Editing a minibinder against a DUF5615 protein

The target was a DUF5615 domain-containing protein from Desulfobacterales: MKLYLDEDISPKVSEILRKNGIDAVSAHEKGMLGASDEEQLTFAAAKERAMVTRNRDDFITLTVQAFEALRPHKGLIIVPHTISESDFGKLAALLTTYAKNHPRGLESYTIEFLSNKSNKVEL

The starting design was a 66-residue minibinder: QRAEREADALLVVRYDDPGGVYELPARRRGDDIRIEPSDSERLFSRDMSDEARSVFRLVYEALLAR

Predicted starting complex, target first:
Amino acid sequence: MKLYLDEDISPKVSEILRKNGIDAVSAHEKGMLGASDEEQLTFAAAKERAMVTRNRDDFITLTVQAFEALRPHKGLIIVPHTISESDFGKLAALLTTYAKNHPRGLESYTIEFLSNKSNKVEL
Amino acid sequence: QRAEREADALLVVRYDDPGGVYELPARRRGDDIRIEPSDSERLFSRDMSDEARSVFRLVYEALLAR
């Protein structure tokens, strides 16, 4: 699975992902910080990358629009706000597990809401 | 049910939870985009977080706005 991380995700997450063997790049590393959400989604799709973002509303709307127009789309992964922005390790671990479980990537127009839960809570 | 086999394209919303995977497919046939009532009922009868519910609600609203 190949990932493109939106500007609202630290490039440290992409660095950890690559150390874990995941093909990931970020908007920060690709000089896309001034690009619109549509431009970033188009770039990610052209590179066969799933989009990873915390900005769900705009990217869900753009995904539906791409689906209606049958424009290229390689999946969208939404990071829930329950995963702290500062916890790069947790996000990288969840994305690493997800990517390894999906080696062929996402089907086109798939919207995945990344779960913050890993196992049942034991107390 | 054969709804998943007769579509030109699929948009799938997924939420992977330790208690199970939640999926909601939207099917495109020509210019018609539909969510089957049985898929909707099955999904929304389950407990999920408010955040997950809002994702599914937003997809519905985006599809209806077209």
């Amino acid at each position: 699975m190949k990932l493109y991380l939106d500007e609202d995700i630290s490039p440290k997450v992409s660095e950890i992902l690559r150390k874990n063997g995941i093909d990931a790049v970020s908007a920060h590393e690709k000089g896309m910080l001034g690009a619109s959400d549509e431009e970033q989604l188009t770039f990610a799709a052209a590179k066969e990358r799933a989009m990873v973002t915390r900005n769900r509303d705009d990217f869900i709307t753009l995904t539906v629009q791409a689906f209606e127009a049958l424009r290229p789309h390689k999946g969208l992964i939404i990071v829930p706000h329950t995963i702290s922005e500062s916890d790069f390790g947790k996000l990288a671990a969840l994305l690493t597990t997800y990517a390894k479980n999906h080696p062929r990537g996402l089907e086109s127009y798939t919207i995945e809401f990344l779960s913050n839960k890993s196992n049942k809570v034991e107390l | 049910q054969r709804a998943e086999r007769e579509a030109d394209a699929l948009l799938v919303v997924r939420y992977d939870d330790p208690g199970g995977v939640y999926e909601l497919p939207a099917r495109r046939r020509g210019d018609d985009i539909r969510i089957e009532p049985s898929d909707s009922e099955r999904l929304f009868s389950r407990d999920m977080s408010d955040e997950a519910r809002s994702v599914f609600r937003l997809v519905y609203e985006a599809l209806l706005a077209r």

The site combined a target strand, including I111, E112 and F113, with a helical face running from R56 to E68. The binder's first strand paired with the target's through backbone hydrogen bonds, while its third helix lay against the helical face. Nothing here was measured: every structure and every verdict on binding was a prediction. Each mutant was compared with the working design, the best one up to that point, and every edit names a binder residue.

We began with E51I, in the binder's third helix, where the glutamate only grazed the target's R56, P80 and H81. The mutant ranked lower. Isoleucine kept just a faint contact with R56, and binder A26 settled against target F67. Losing a negative charge near an arginine and a histidine may have been the cost.

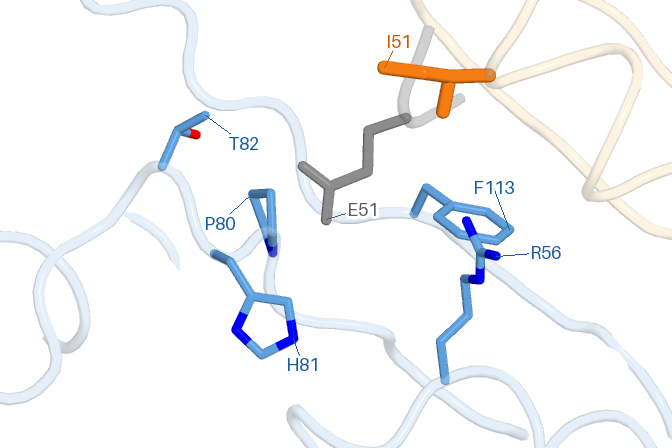
E51I near target R56, P80 and H81, with the old side chain gray, the new one orange and target residues blue. Throughout, dashed lines are the polar contacts of just the one model drawn; the text follows the consensus of the predictions, so the two can differ.

R28W changed an arginine on the binder's second strand that lay against target F67 and L70 and hydrogen-bonded to the backbone of E68. The predicted effect was neutral. Tryptophan covered all three residues and bonded to the F67 backbone instead, so it apparently did much the same job.

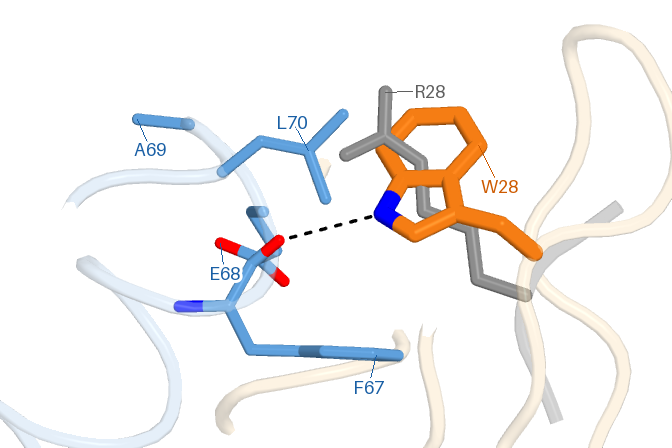
R28W beside target F67, E68 and L70.

L10H replaced a first-strand leucine that brushed the target's F67, S108 and Y109. The ranking was essentially unchanged. Histidine was just as loosely engaged, which suggested that this side chain contributed little to the interface.

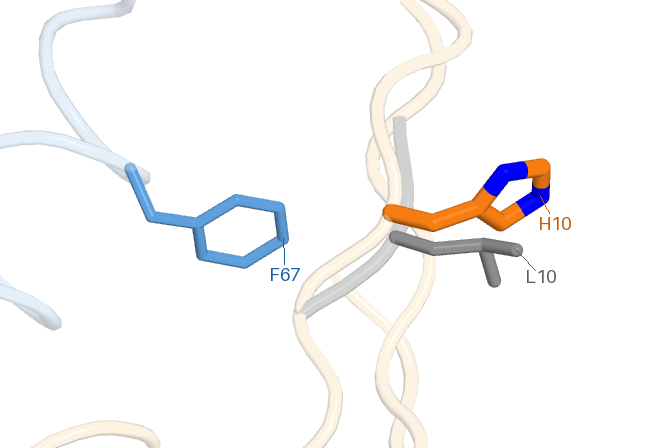
L10H near target F67.

At the end of that strand, D17S removed an aspartate that hardly reached target K117. This mutant ranked higher and became the working design. Serine itself only skimmed target S115, but elsewhere binder E51 now rested on target H81, V59 on I111, and L58 on R56 in place of D57. Any benefit was probably indirect, through a small resettling of the third helix.

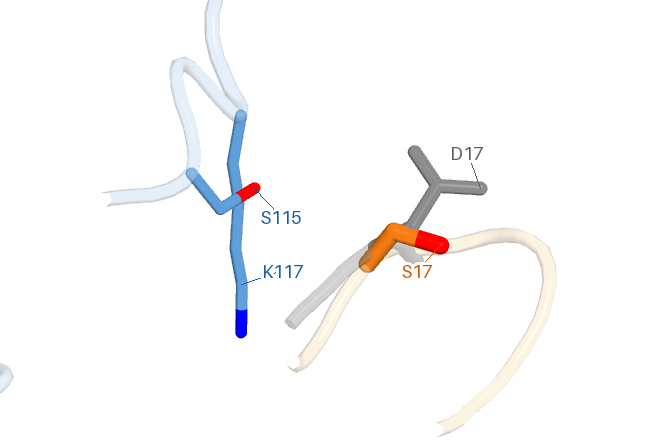
D17S with target S115 and K117.

V55A shortened a third-helix valine that sat against target F113. The predicted effect was negative. Alanine still touched the ring, but binder E51 lost its hold on F113 and on H81. The valine's bulk may have helped seat that end of the helix.

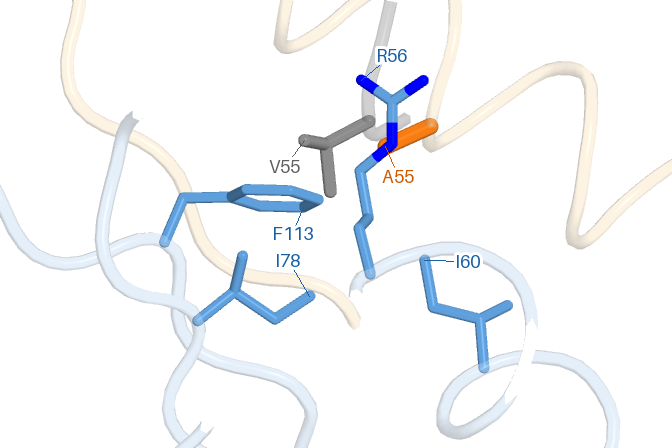
V55A among target R56, I60, I78 and F113.

I33K put a lysine on the binder's third strand, where isoleucine had leaned on target F67 and E68. The mutant ranked far lower. Lysine found no stable partner, even with a glutamate nearby, and binder E51 let go of H81. The phenylalanine seemed to need a compact hydrophobic neighbor, which a flexible, charged side chain could not be.

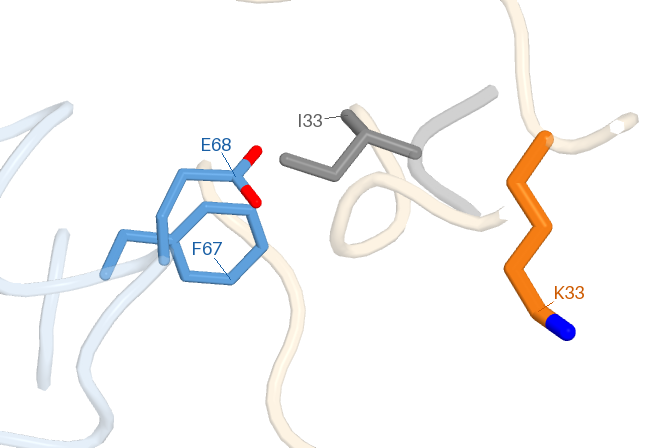
I33K next to target F67 and E68.

Y15T and E51F came together. The binder's tyrosine had lain on target F113 and S115, while its glutamate, in the working design, touched P80, H81 and F113 and hydrogen-bonded to H81. The predicted effect was strongly negative, and no reliable bound arrangement emerged. Both edits altered residues around F113, but their shares of the damage could not be separated.

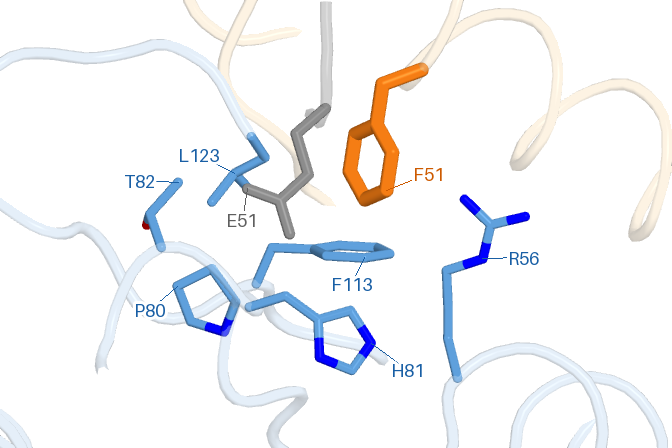
E51F with target R56, P80, H81 and F113.

Another pair was D16E and E51S. Binder D16 had made a hydrogen bond to target E112 involving the backbone, and E51 had its contacts around H81. This mutant also ranked much lower. E16 lay against target S115, S51 had no lasting contact, and binder Y15, A52 and V59 each lost a partner. Serine was plausibly too short to reach the H81 loop, though D16E may have contributed.

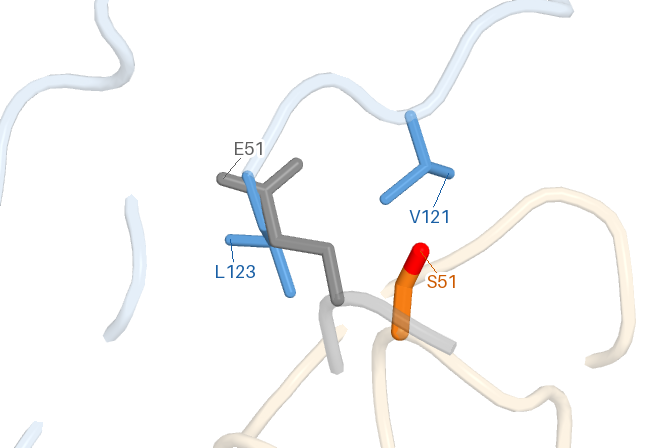
E51S near target V121 and L123, with the old binder overlaid on the mutant's pose.

L10W and I33Y brought aromatic rings to the binder's lightly engaged L10 and to I33, which had touched target F67 and E68. The ranking dropped sharply. Tryptophan remained peripheral, while tyrosine kept E68 but lost F67. That echoed the lysine at position 33 and pointed again to F67, although the tryptophan could not be cleared.

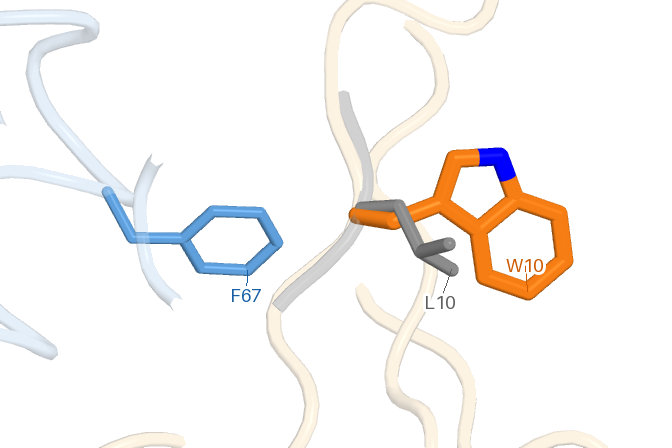
L10W near target F67.

E51W then changed the binder's glutamate alone, the one that met target P80, H81 and F113. The predicted effect was large and negative. Tryptophan touched only F113, with no bonds to H81, and binder V59 came away from I111. A large ring was evidently a poor substitute for a carboxylate at this polar loop.

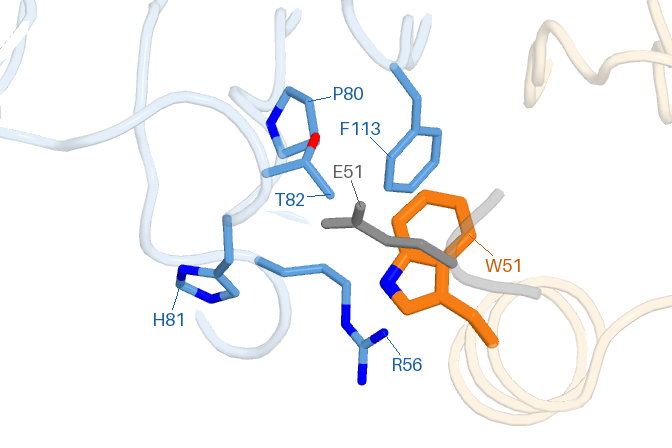
E51W beside target P80, H81 and F113.

Next door, A52Q enlarged a binder alanine that rested on target F113. It ranked far below the working design. Glutamine still met the ring, but binder L58 lost target R56 and V59 lost I111. The longer side chain may have nudged the helix out of a close fit.

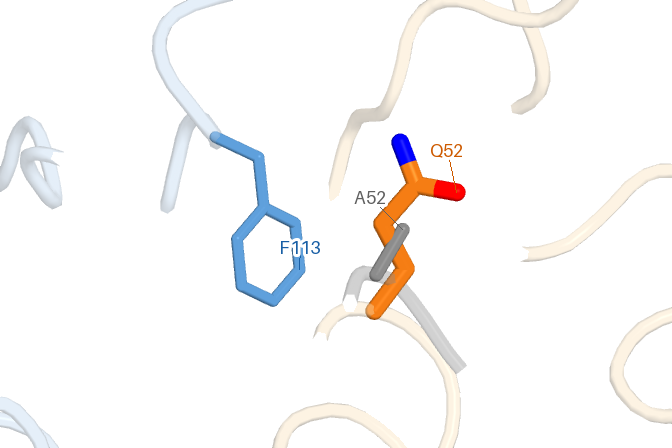
A52Q against target F113.

R14Y was combined with L63F. Binder R14 had paired its backbone with target I111 and F113 and formed a salt bridge with E112, while binder L63 had packed against V64 and F67. The predicted effect was heavily negative, and the complex could not be placed with confidence. Losing the charge pair or crowding the helical face could each have been responsible.

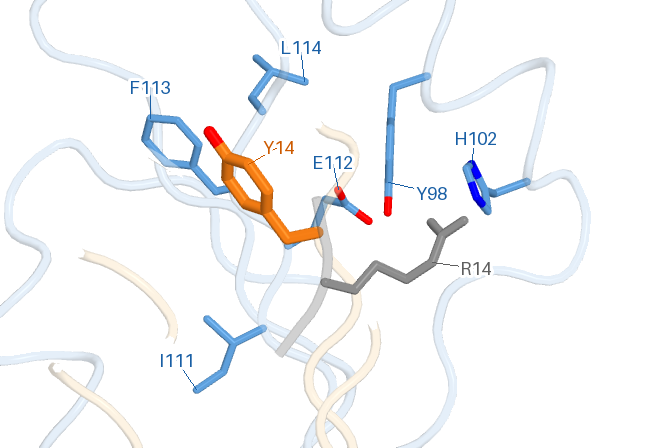
R14Y near target I111, E112 and F113, with the mutant overlaid on the working design's pose.

Y15H swapped in a smaller ring where the binder's tyrosine had spanned target F113 and S115. The mutant ranked much lower. Histidine kept F113 but no longer reached S115. The tyrosine's length probably mattered, though that modest change in contacts hardly explained so large a drop.

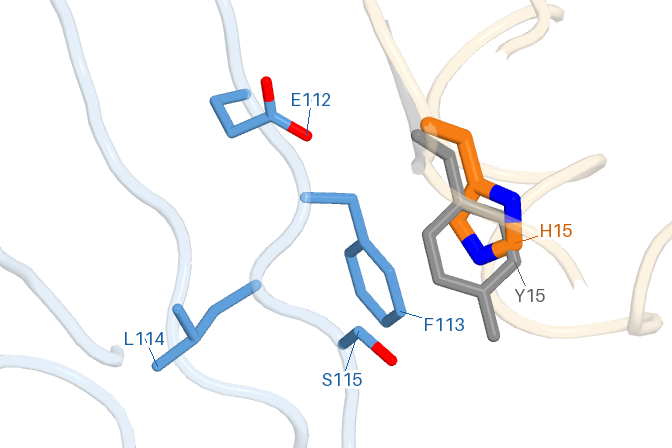
Y15H along target E112, F113 and S115.

V59I and L63Q both fell in the third helix, where valine had touched target I60 and I111, and leucine V64 and F67. Together they ranked far lower. Isoleucine shifted to V64, glutamine made no steady contact, and binder E51 slipped from P80. A polar amide likely suited this hydrophobic patch poorly, but the extra bulk at position 59 could also have displaced the helix.

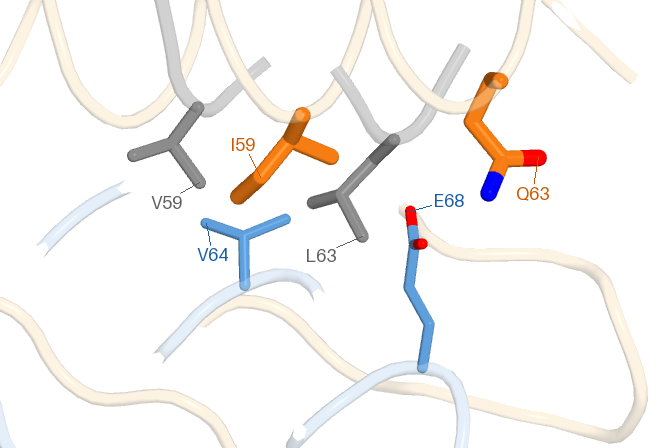
V59I and L63Q near target V64 and E68, with the old binder overlaid on the mutant's pose.

R28K and L58Q were made together. Binder R28 had its contacts with target F67, L70 and the E68 backbone, and L58 lay against R56 and I60. The predicted effect was positive, and both edits entered the working design. Lysine preserved the arginine's contacts and added packing on E68. Glutamine stayed against I60 while hydrogen-bonding to R56 and D57. An amide fitted that charged edge of the site, making it an appealing explanation, but neither edit was tested alone.

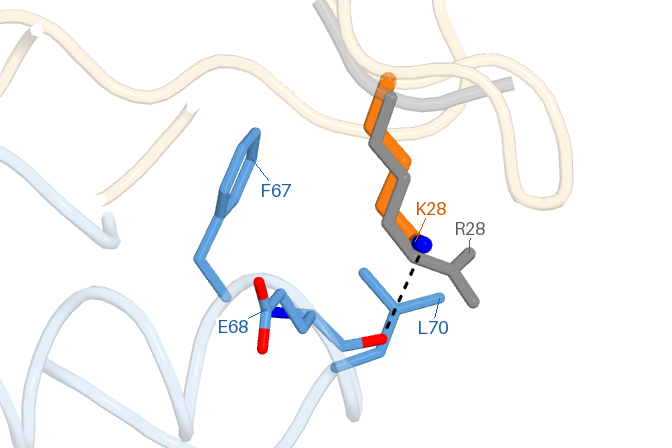
R28K beside target F67, E68 and L70.

S17D returned the original aspartate to binder position 17, where serine had been skimming target S115. The mutant ranked higher and was carried forward. This time aspartate hydrogen-bonded to S115, which it had not done in the starting design. Since the swap had helped in both directions, its value may have depended on the intervening edits at 28 and 58, or partly reflected variation between predictions.

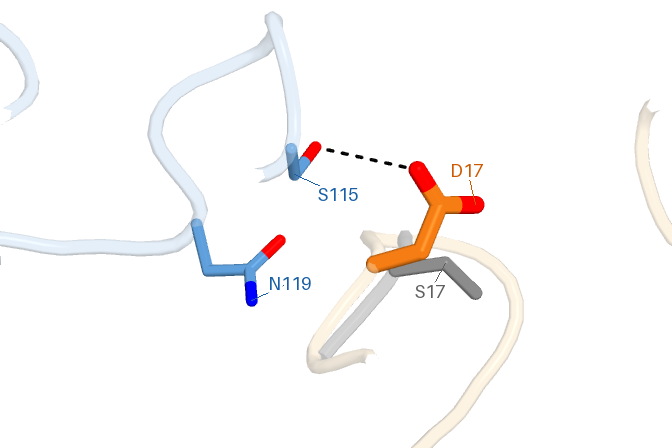
S17D with target S115 and N119.

Y15W offered a larger ring in place of the binder tyrosine lying on target F113 and S115. The ranking fell steeply. Tryptophan held only F113, binder D17 lost its bond to S115, and E51 lost P80 and the H81 backbone. Like histidine, it was aromatic yet missed S115, suggesting that tyrosine's particular shape and hydroxyl mattered.

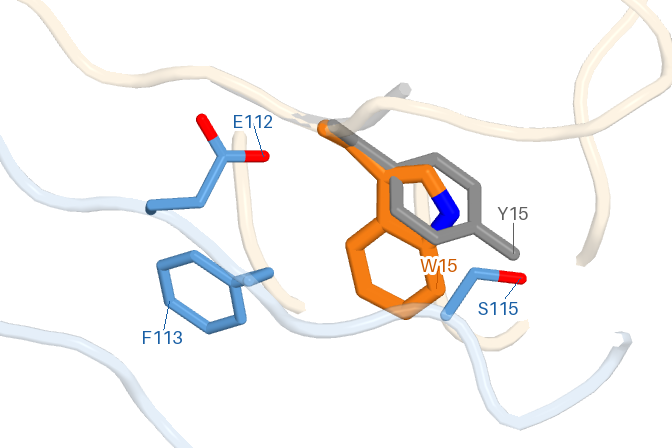
Y15W along target E112, F113 and S115.

L10Y and R66N changed the binder's peripheral leucine and its terminal arginine, which rested on target E68. The predicted effect was strongly negative. Tyrosine stayed marginal, asparagine touched and hydrogen-bonded to E68, and binder A9 lost F67. Removing a positive charge near E68 or adding bulk at position 10 might have hurt, but the contacts did not settle it.

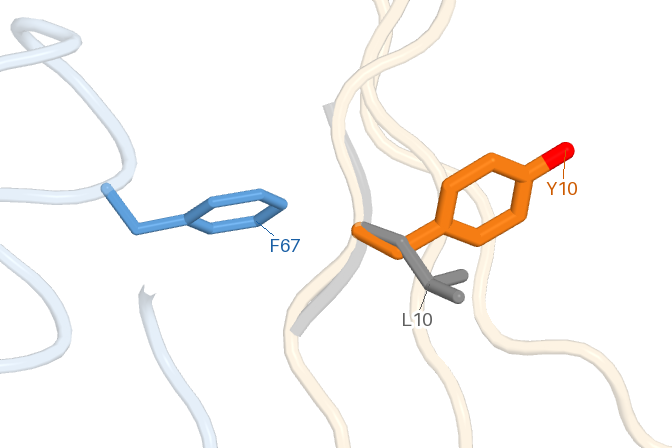
L10Y near target F67.

The best design overall was therefore the one reached with S17D, which differed from the start only by R28K and L58Q. It ranked far higher than the starting design, with a confidently predicted interface: QRAEREADALLVVRYDDPGGVYELPARKRGDDIRIEPSDSERLFSRDMSDEARSVFRQVYEALLAR

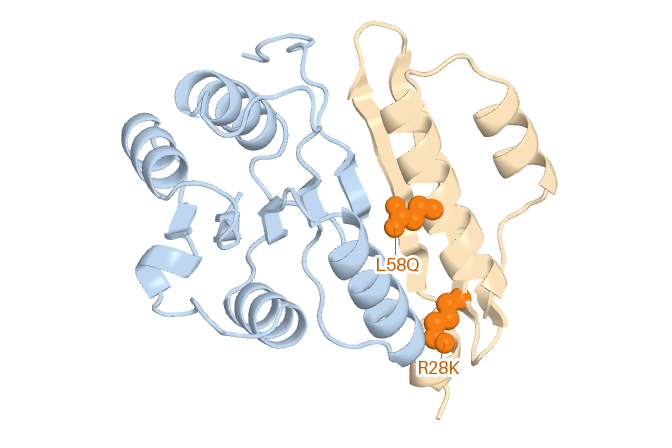
The final complex, target pale blue and binder pale orange, with side chains that differ from the start as orange spheres.

So what did this target want? The predictions favored a binder strand paired with the target's Y109, I111 and F113 through the backbones of V12 and R14, with closely fitted side chains around two phenylalanines. At target F113, they favored tyrosine at binder position 15, a small alanine at 52 and valine at 55. At target F67, they favored isoleucine at 33, with a long side chain able to bond to the target's backbone at 28. Binder V59 and L63 covered the hydrophobic surface in between, though the evidence for them came only from paired edits.

Around the rim, the predictions favored polar partners: binder E51 at target H81, Q58 at R56 and D57, and, in that setting, D17 at S115. They argued against replacing E51 with a hydrophobic residue, swapping Y15 for another ring, enlarging A52, shrinking V55 or putting a charge at 33. Added aromatic bulk never improved a ranking, while the best design had kept its hydrophobic center intact and gained hydrogen bonds at the edges.